User: The target is rat acyl-CoA-binding protein: SQADFDKAAEEVKRLKTQPTDEEMLFIYSHFKQATVGDVNTDRPGLLDLKGKAKWDSWNKLKGTSKENAMKTYVEKVEELKKKYGI

The starting nanobody is: EVQLLESGGGEVQPGGSLRLSCAASGFTIRGNILSWYRQAPGKQREWVSTINYDDSTEYAESVKGRFTISRDNAKNTLYLQMSSLRAEDTAVYYCAKLRMFFDDDTNGNDGYWGQGTLVTVKP

A model of the two together, with the target as the first chain:
């Protein structure tokens, strides 16, 4: 639900240990897909390394519904909470 | 705490080779994105190469075909193999882990950096 999604978005900021970049990009991309939908910006230039990684991860989710992205986001946050503590 | 320690720099003749190492502590390099940068005296810091969490690699045009980035997850160490060195490669080389956030509130070179290792290619 939207409430579950909003709660997960707040909780993920409170993890005791920072997740790997892979896990953070997973969370980022599903957040963007859930809130915006398909990628709607141009791929950043080669020298914008963080922007490129974020865009690429979001672009992989093209076609995923906002509802499914939201569900996956909530599930992943619960997984990270168990792995890293809150 | 996150720390990055570069080593392997030194003086080399043109056409020579060096291998730089970056020992990471305070985090596991597996699953993380790591990069090499360099800075020549009086110049801006320049991106050299990146290895992604899936081990895919990217290189600046100026070093393609001469430099190879790699890592050893068991040793928690990043490497840069440099070959066919030129005078223009003279610089302090830094390894870096750029800070990633769940949202897009930072860009650029914000992150964790080593102290650097000097590579001098003699004229």
């Amino acid at each position: 639900s939207q409430a579950d999604f909003d709660k997960a978005a707040e909780e993920v900021k409170r993890l005791k240990t920072q997740p790997t970049d892979e896990e953070m990009l997973f969370i980022y991309s599903h957040f963007k897909q859930a809130t915006v939908g398909d990628v709607n910006t141009d791929r950043p230039g080669l020298l914008d390394l963080k922007g490129k990684a974020k865009w690429d991860s979001w672009n992989k989710l093209k076609g995923t519904s906002k509802e499914n992205a939201m569900k996956t986001y909530v599930e992943k946050v619960e997984e990270l909470k168990k792995k890293y503590g809150i | 705490e996150v720390q990055l320690l570069e080593s392997g720099g030194g003086e080399v003749q043109p056409g020579g080779s060096l291998r730089l190492s970056c020992a990471a502590s305070g985090f596991t390099i597996r699953g993380n994105i790591l990069s090499w940068y360099r800075q020549a005296p009086g110049k801006q810091r320049e991106w050299v190469s990146t290895i992604n969490y899936d081990d895919s690699t990217e290189y600046a045009e100026s070093v393609k075909g001469r430099f190879t980035i790699s890592r050893d997850n068991a040793k928690n160490t990043l490497y840069l193999q440099m070959s066919s060195l030129r005078a223009e490669d003279t610089a302090v080389y830094y390894c870096a882990k750029l800070r990633m956030f769940f949202d897009d509130d930072t860009n650029g070179n914000d992150g964790y950096w080593g102290q650097g290792t000097l590579v001098t290619v003699k004229p």

Where do they meet?

Expert: Numbering each chain sequentially, the binder's CDR1 meets target Asp21 and Glu22, CDR2 reaches Leu25 and Lys52, and CDR3 spans Met24, Ile27, Lys50 and Lys54. Every structure and binding outcome here is computed rather than measured.

User: Does Thr28Ala weaken or strengthen the binder's grip?

Expert: Neither, the predicted grip is essentially unchanged. This CDR1 position makes no lasting target contact with either side chain. The start remains the running best.

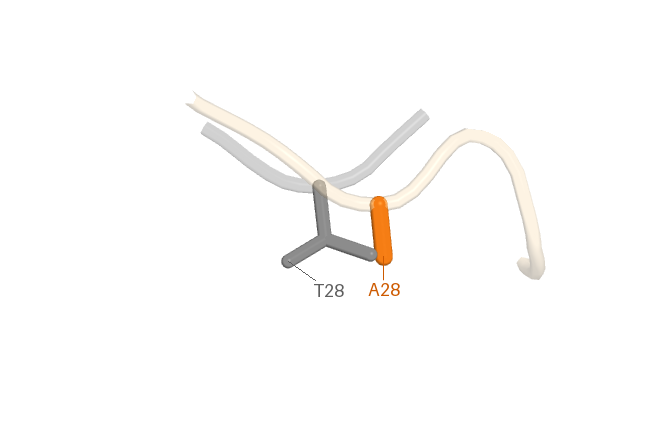
Thr28Ala, with the old side chain gray and the new orange; target residues, blue in close-ups, are too distant to appear. Each close-up shows one of several predicted models, with close polar atoms joined by dashes; the discussion ignores those that don't recur across predictions.

User: Is Arg99Val+Met100Leu+Phe102Ile bad news for binding?

Expert: Neither good nor bad, as predicted, so it is dropped. In CDR3, Val99 loses a backbone hydrogen bond to target Lys50, Leu100 trades Met24 and Lys54 for Asp21 and Lys50, and Ile102 loses Pro19. Opposing effects may cancel.

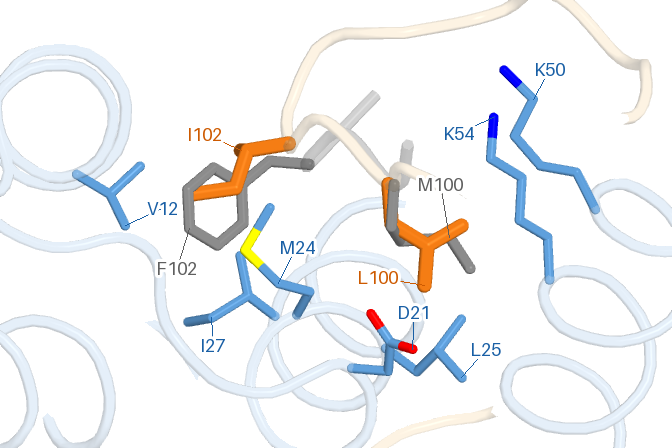
Met100Leu+Phe102Ile near target Met24, Leu25 and Ile27.

User: Is binding enhanced by Gly31Asn?

Expert: No, predicted binding is diminished. Gly31 in CDR1 bonds backbone to backbone with target Asp21 and Glu22. Asparagine touches Thr20 but loses the Asp21 bond, suggesting that glycine's flexibility suits this close approach.

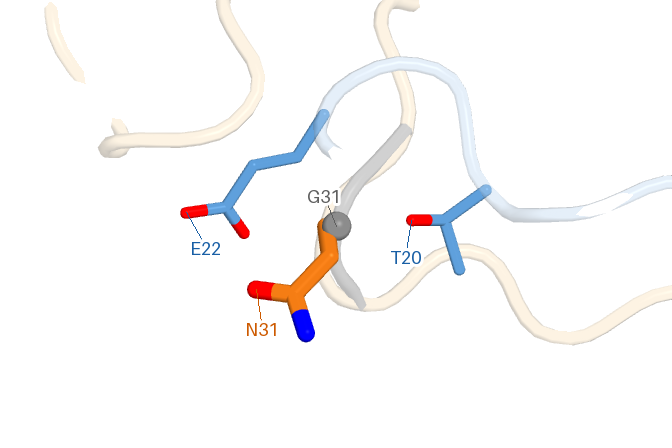
Gly31Asn beside target Thr20 and Glu22.

User: Does Phe101Ser+Thr106Ser+Gly108Val weaken or strengthen the association?

Expert: It strengthens the modelled association and becomes the running best. In CDR3, Phe101 only grazes target Met24 and Lys54, whereas serine hydrogen-bonds to Lys54. Binder positions 106 and 108 make little contact either way. The new bond may help, but no mutation is isolated here.

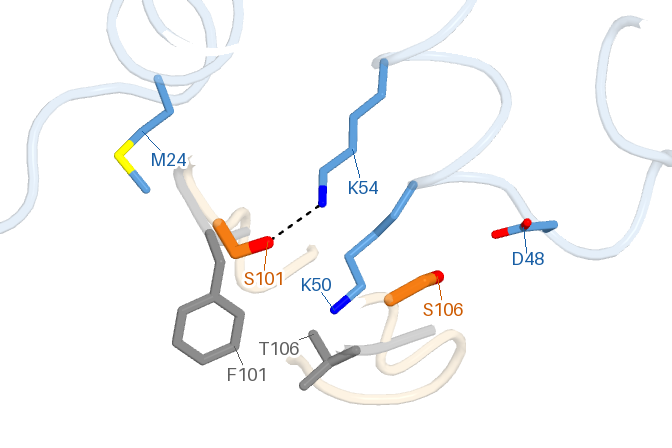
Phe101Ser+Thr106Ser near target Met24, Asp48, Lys50 and Lys54.

User: Is Phe102Ile alone an improvement over the running best?

Expert: Yes, a slight predicted improvement, and it is carried forward. Phenylalanine contacts target Val12, Pro19, Met24 and Ile27; isoleucine keeps just the last two. The smaller hydrophobic side chain may fit this helix surface more comfortably.

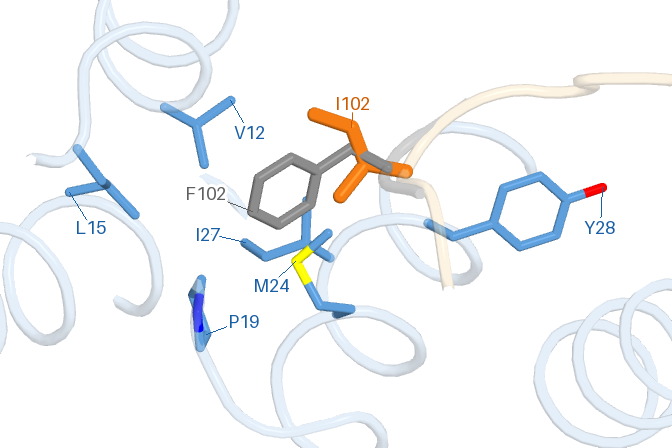
Phe102Ile among target Val12, Pro19, Met24 and Ile27.

User: Might the Met100Phe mutant bind more poorly?

Expert: Yes, slightly poorer binding is expected. The ring keeps most of methionine's contacts but trades target Lys54 for Ala53, and binder Ser101 and Asp103 lose hydrogen bonds to Lys54. A rigid ring may displace the neighbouring loop.

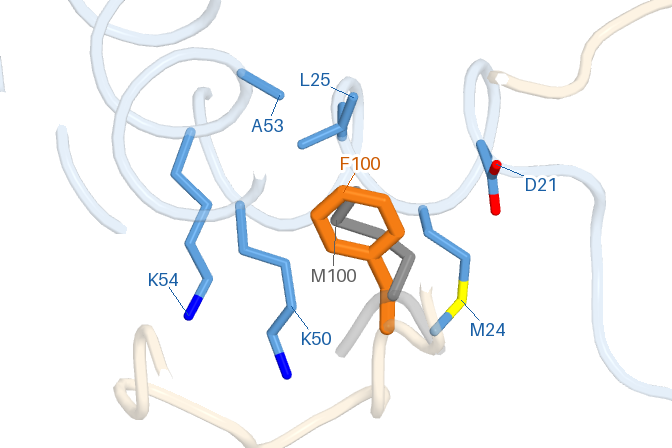
Met100Phe near target Leu25, Ala53 and Lys54.

User: Does Thr28Ala+Ser101Lys+Val108Gly loosen or tighten the grip?

Expert: It loosens the predicted grip. Binder Gly108 gains a backbone bond to target Asp48, but Lys101 loses serine's bonds to target Lys54. A positive charge near that lysine is a plausible cause, though the mutations are not separated.

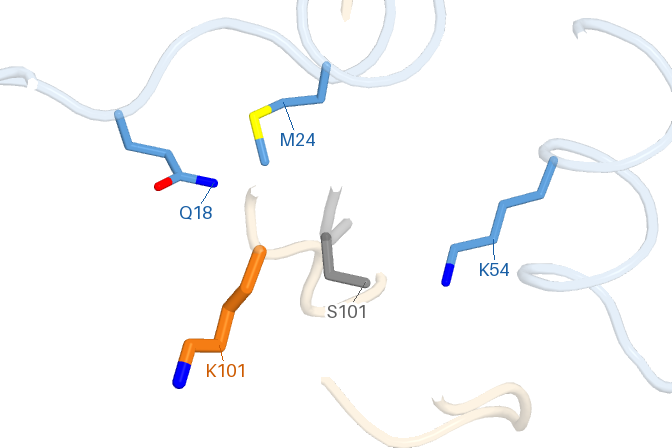
Ser101Lys near target Gln18, Met24 and Lys54.

User: Is Lys97Asn bad news for the binder?

Expert: No, it is slightly good news in the predictions, and becomes the running best. This CDR3 residue exchanges a salt bridge with target Asp21 for a hydrogen bond. Binder Leu98, Arg99 and Met100 gain hydrogen bonds to target Lys50, Gln18 and Asp21 respectively, so the shorter side chain may let the loop settle.

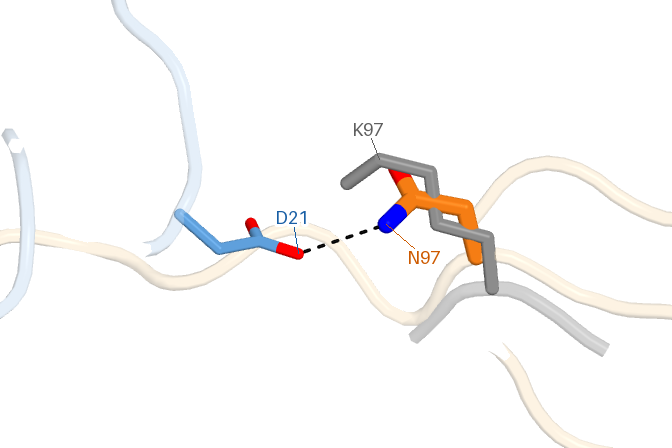
Lys97Asn beside target Asp21.

User: Does Thr57Leu+Ser101Tyr+Ser106Thr enhance binding?

Expert: No, computed binding is greatly diminished. Neither Leu57 in CDR2 nor Thr106 in CDR3 holds a target contact. Tyr101 rests against target Gln18 instead of bonding to Lys54, and binder Asp103 also loses its Lys54 bond. That points toward position 101 without proving it.

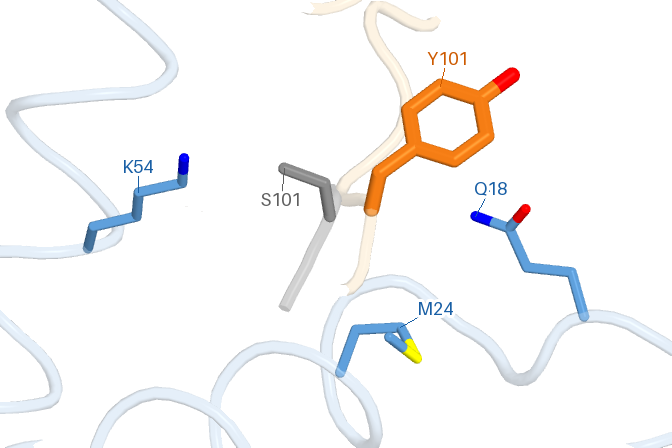
Ser101Tyr near target Gln18, Met24 and Lys54.

User: Does Asn32Arg strengthen or weaken the association?

Expert: It weakens the predicted association sharply. Asn32 in CDR1 nestles against target Thr20 and Asp21. Arginine reaches Gln18 and Pro19 and forms a salt bridge with Asp21, but binder Gly31 and Asn97 lose their bonds to Glu22 and Asp21 respectively. Its length probably disrupts more than its charge repays.

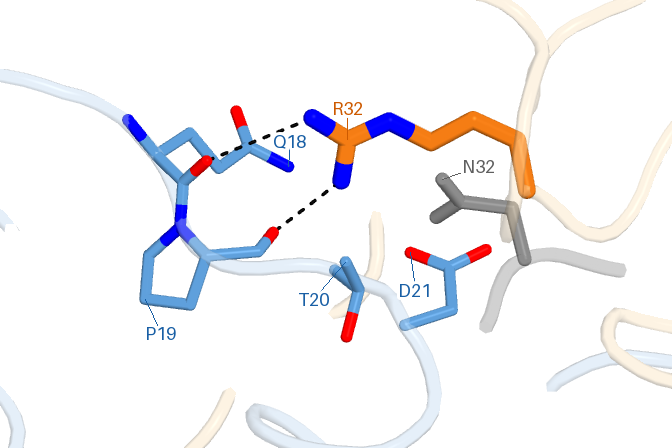
Asn32Arg beside target Gln18, Pro19, Thr20 and Asp21.

User: Does Tyr53Asn+Asp103Arg+Asn107Asp improve on the running best?

Expert: No, it is a large predicted step backward. Tyr53 in CDR2 lies against target Glu22 and Leu25, and asparagine loses Leu25. Binder positions 103 and 107 keep their backbone bonds, though Arg103 brings positive charge near target Lys54. Lost packing and altered charge could both matter.

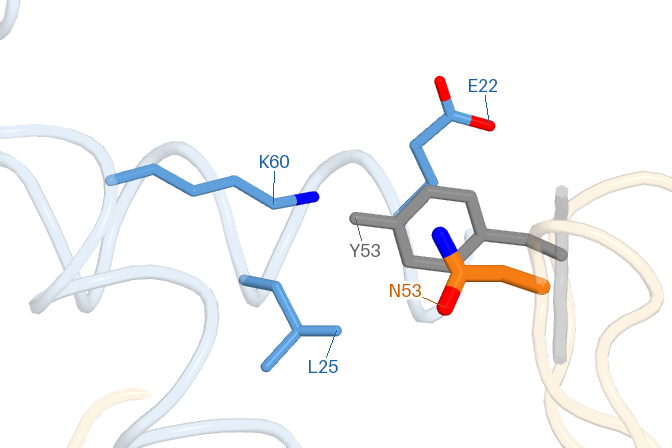
Tyr53Asn near target Glu22, Leu25 and Lys60.

User: Would the Ser101Glu mutant be expected to bind more poorly?

Expert: No, similar binding is expected, and serine stays. Glutamate replaces the hydrogen bond to target Lys54 with salt bridges to Lys50 and Lys54. Either way of partnering lysine seems acceptable.

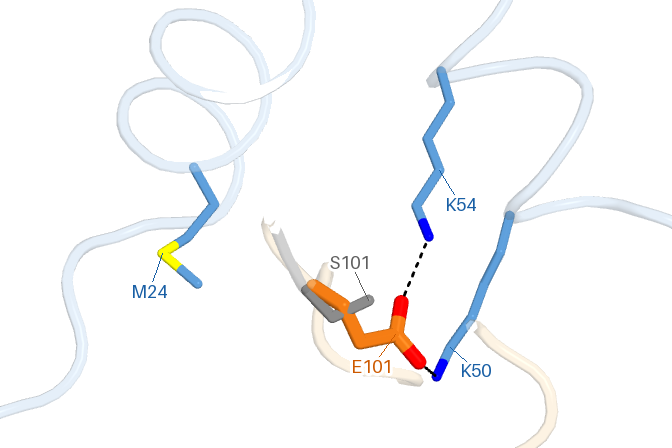
Ser101Glu near target Met24, Lys50 and Lys54.

User: Does Ile102Trp weaken or strengthen the grip?

Expert: It weakens the modelled grip. Tryptophan keeps target Met24 and reaches Val12 and Lys13, but leaves Ile27. As with phenylalanine, an aromatic ring may be too bulky to sit well here.

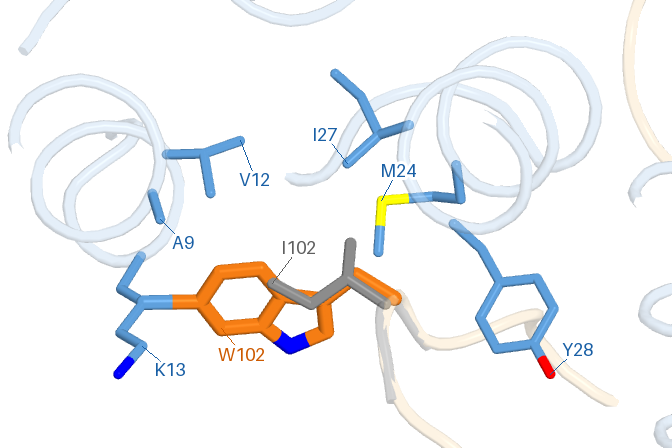
Ile102Trp among target Val12, Lys13, Met24 and Ile27.

User: Is Met100Leu on its own bad news?

Expert: Yes, very bad news for predicted binding. Leucine keeps target Asp21, Leu25 and Lys50 but loses Ala53 and Lys54, and binder Ser101 loses its Lys54 bond. Methionine's unbranched reach may matter. The earlier triple mutant containing Leu100 shows no net penalty, so the cost apparently depends on the surrounding loop.

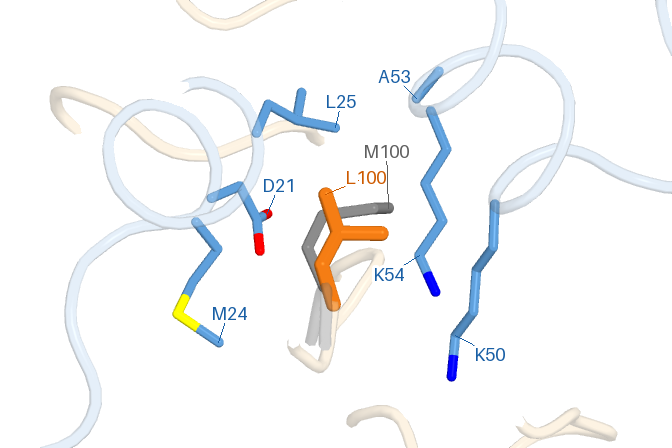
Met100Leu near target Leu25, Lys50, Ala53 and Lys54.

User: Is binding enhanced by Ile102Asp?

Expert: No, predicted binding is slightly diminished. Aspartate keeps target Met24 but loses Ile27, probably because a charge suits this hydrophobic patch poorly. A new salt bridge from binder Asp103 to target Lys54 may soften the loss.

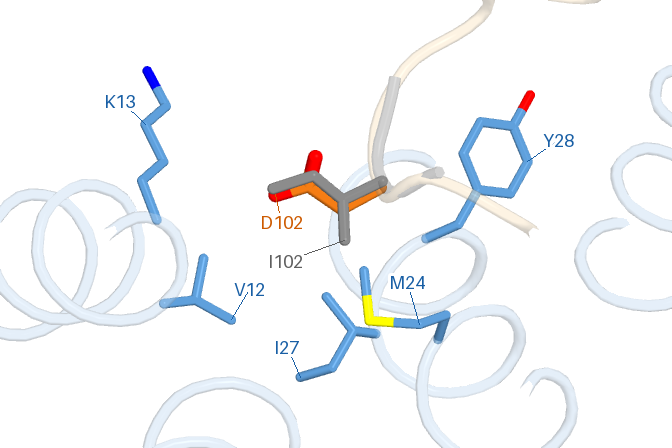
Ile102Asp near target Met24 and Ile27.

User: Which design ranks best overall?

Expert: The one carrying Lys97Asn+Phe101Ser+Phe102Ile+Thr106Ser+Gly108Val, predicted to bind far better than the start, with a confidently modelled interface: EVQLLESGGGEVQPGGSLRLSCAASGFTIRGNILSWYRQAPGKQREWVSTINYDDSTEYAESVKGRFTISRDNAKNTLYLQMSSLRAEDTAVYYCANLRMSIDDDSNVNDGYWGQGTLVTVKP

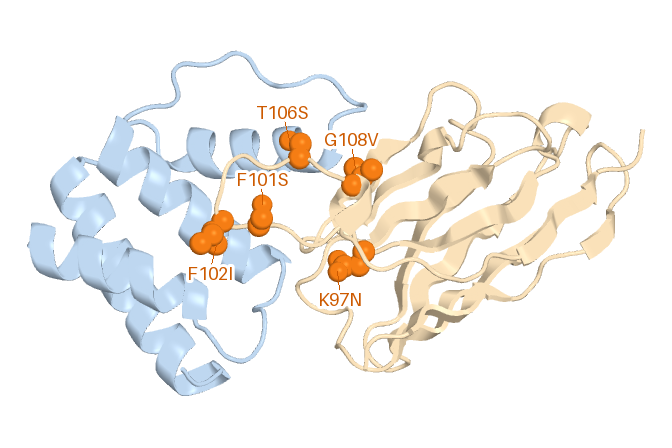
The final complex, with the target pale blue, the binder pale orange and side chains differing from the start as orange spheres.

User: What does this target want from a binder?

Expert: Around target Asp21 and Glu22, the predictions favor compact residues that allow close hydrogen bonding: binder Gly31, Asn32 and Asn97. In CDR3 they favor flexible Met100 reaching target Lys54, serine or glutamate at 101 to partner that lysine, and medium-sized, hydrophobic Ile102 against target Met24 and Ile27.

The favored design also keeps binder Tyr53 on target Leu25, framework Trp47 on Leu46 and Leu49, and acidic Glu58 and Asp104 paired with target Lys52 and Lys32, though none is varied alone.

The predictions disfavor asparagine at binder position 31, arginine at 32, leucine or phenylalanine at 100, and aromatic rings or aspartate at 102. Lysine and aromatic rings at 101 also look unfavorable, although that evidence comes only from combined mutations.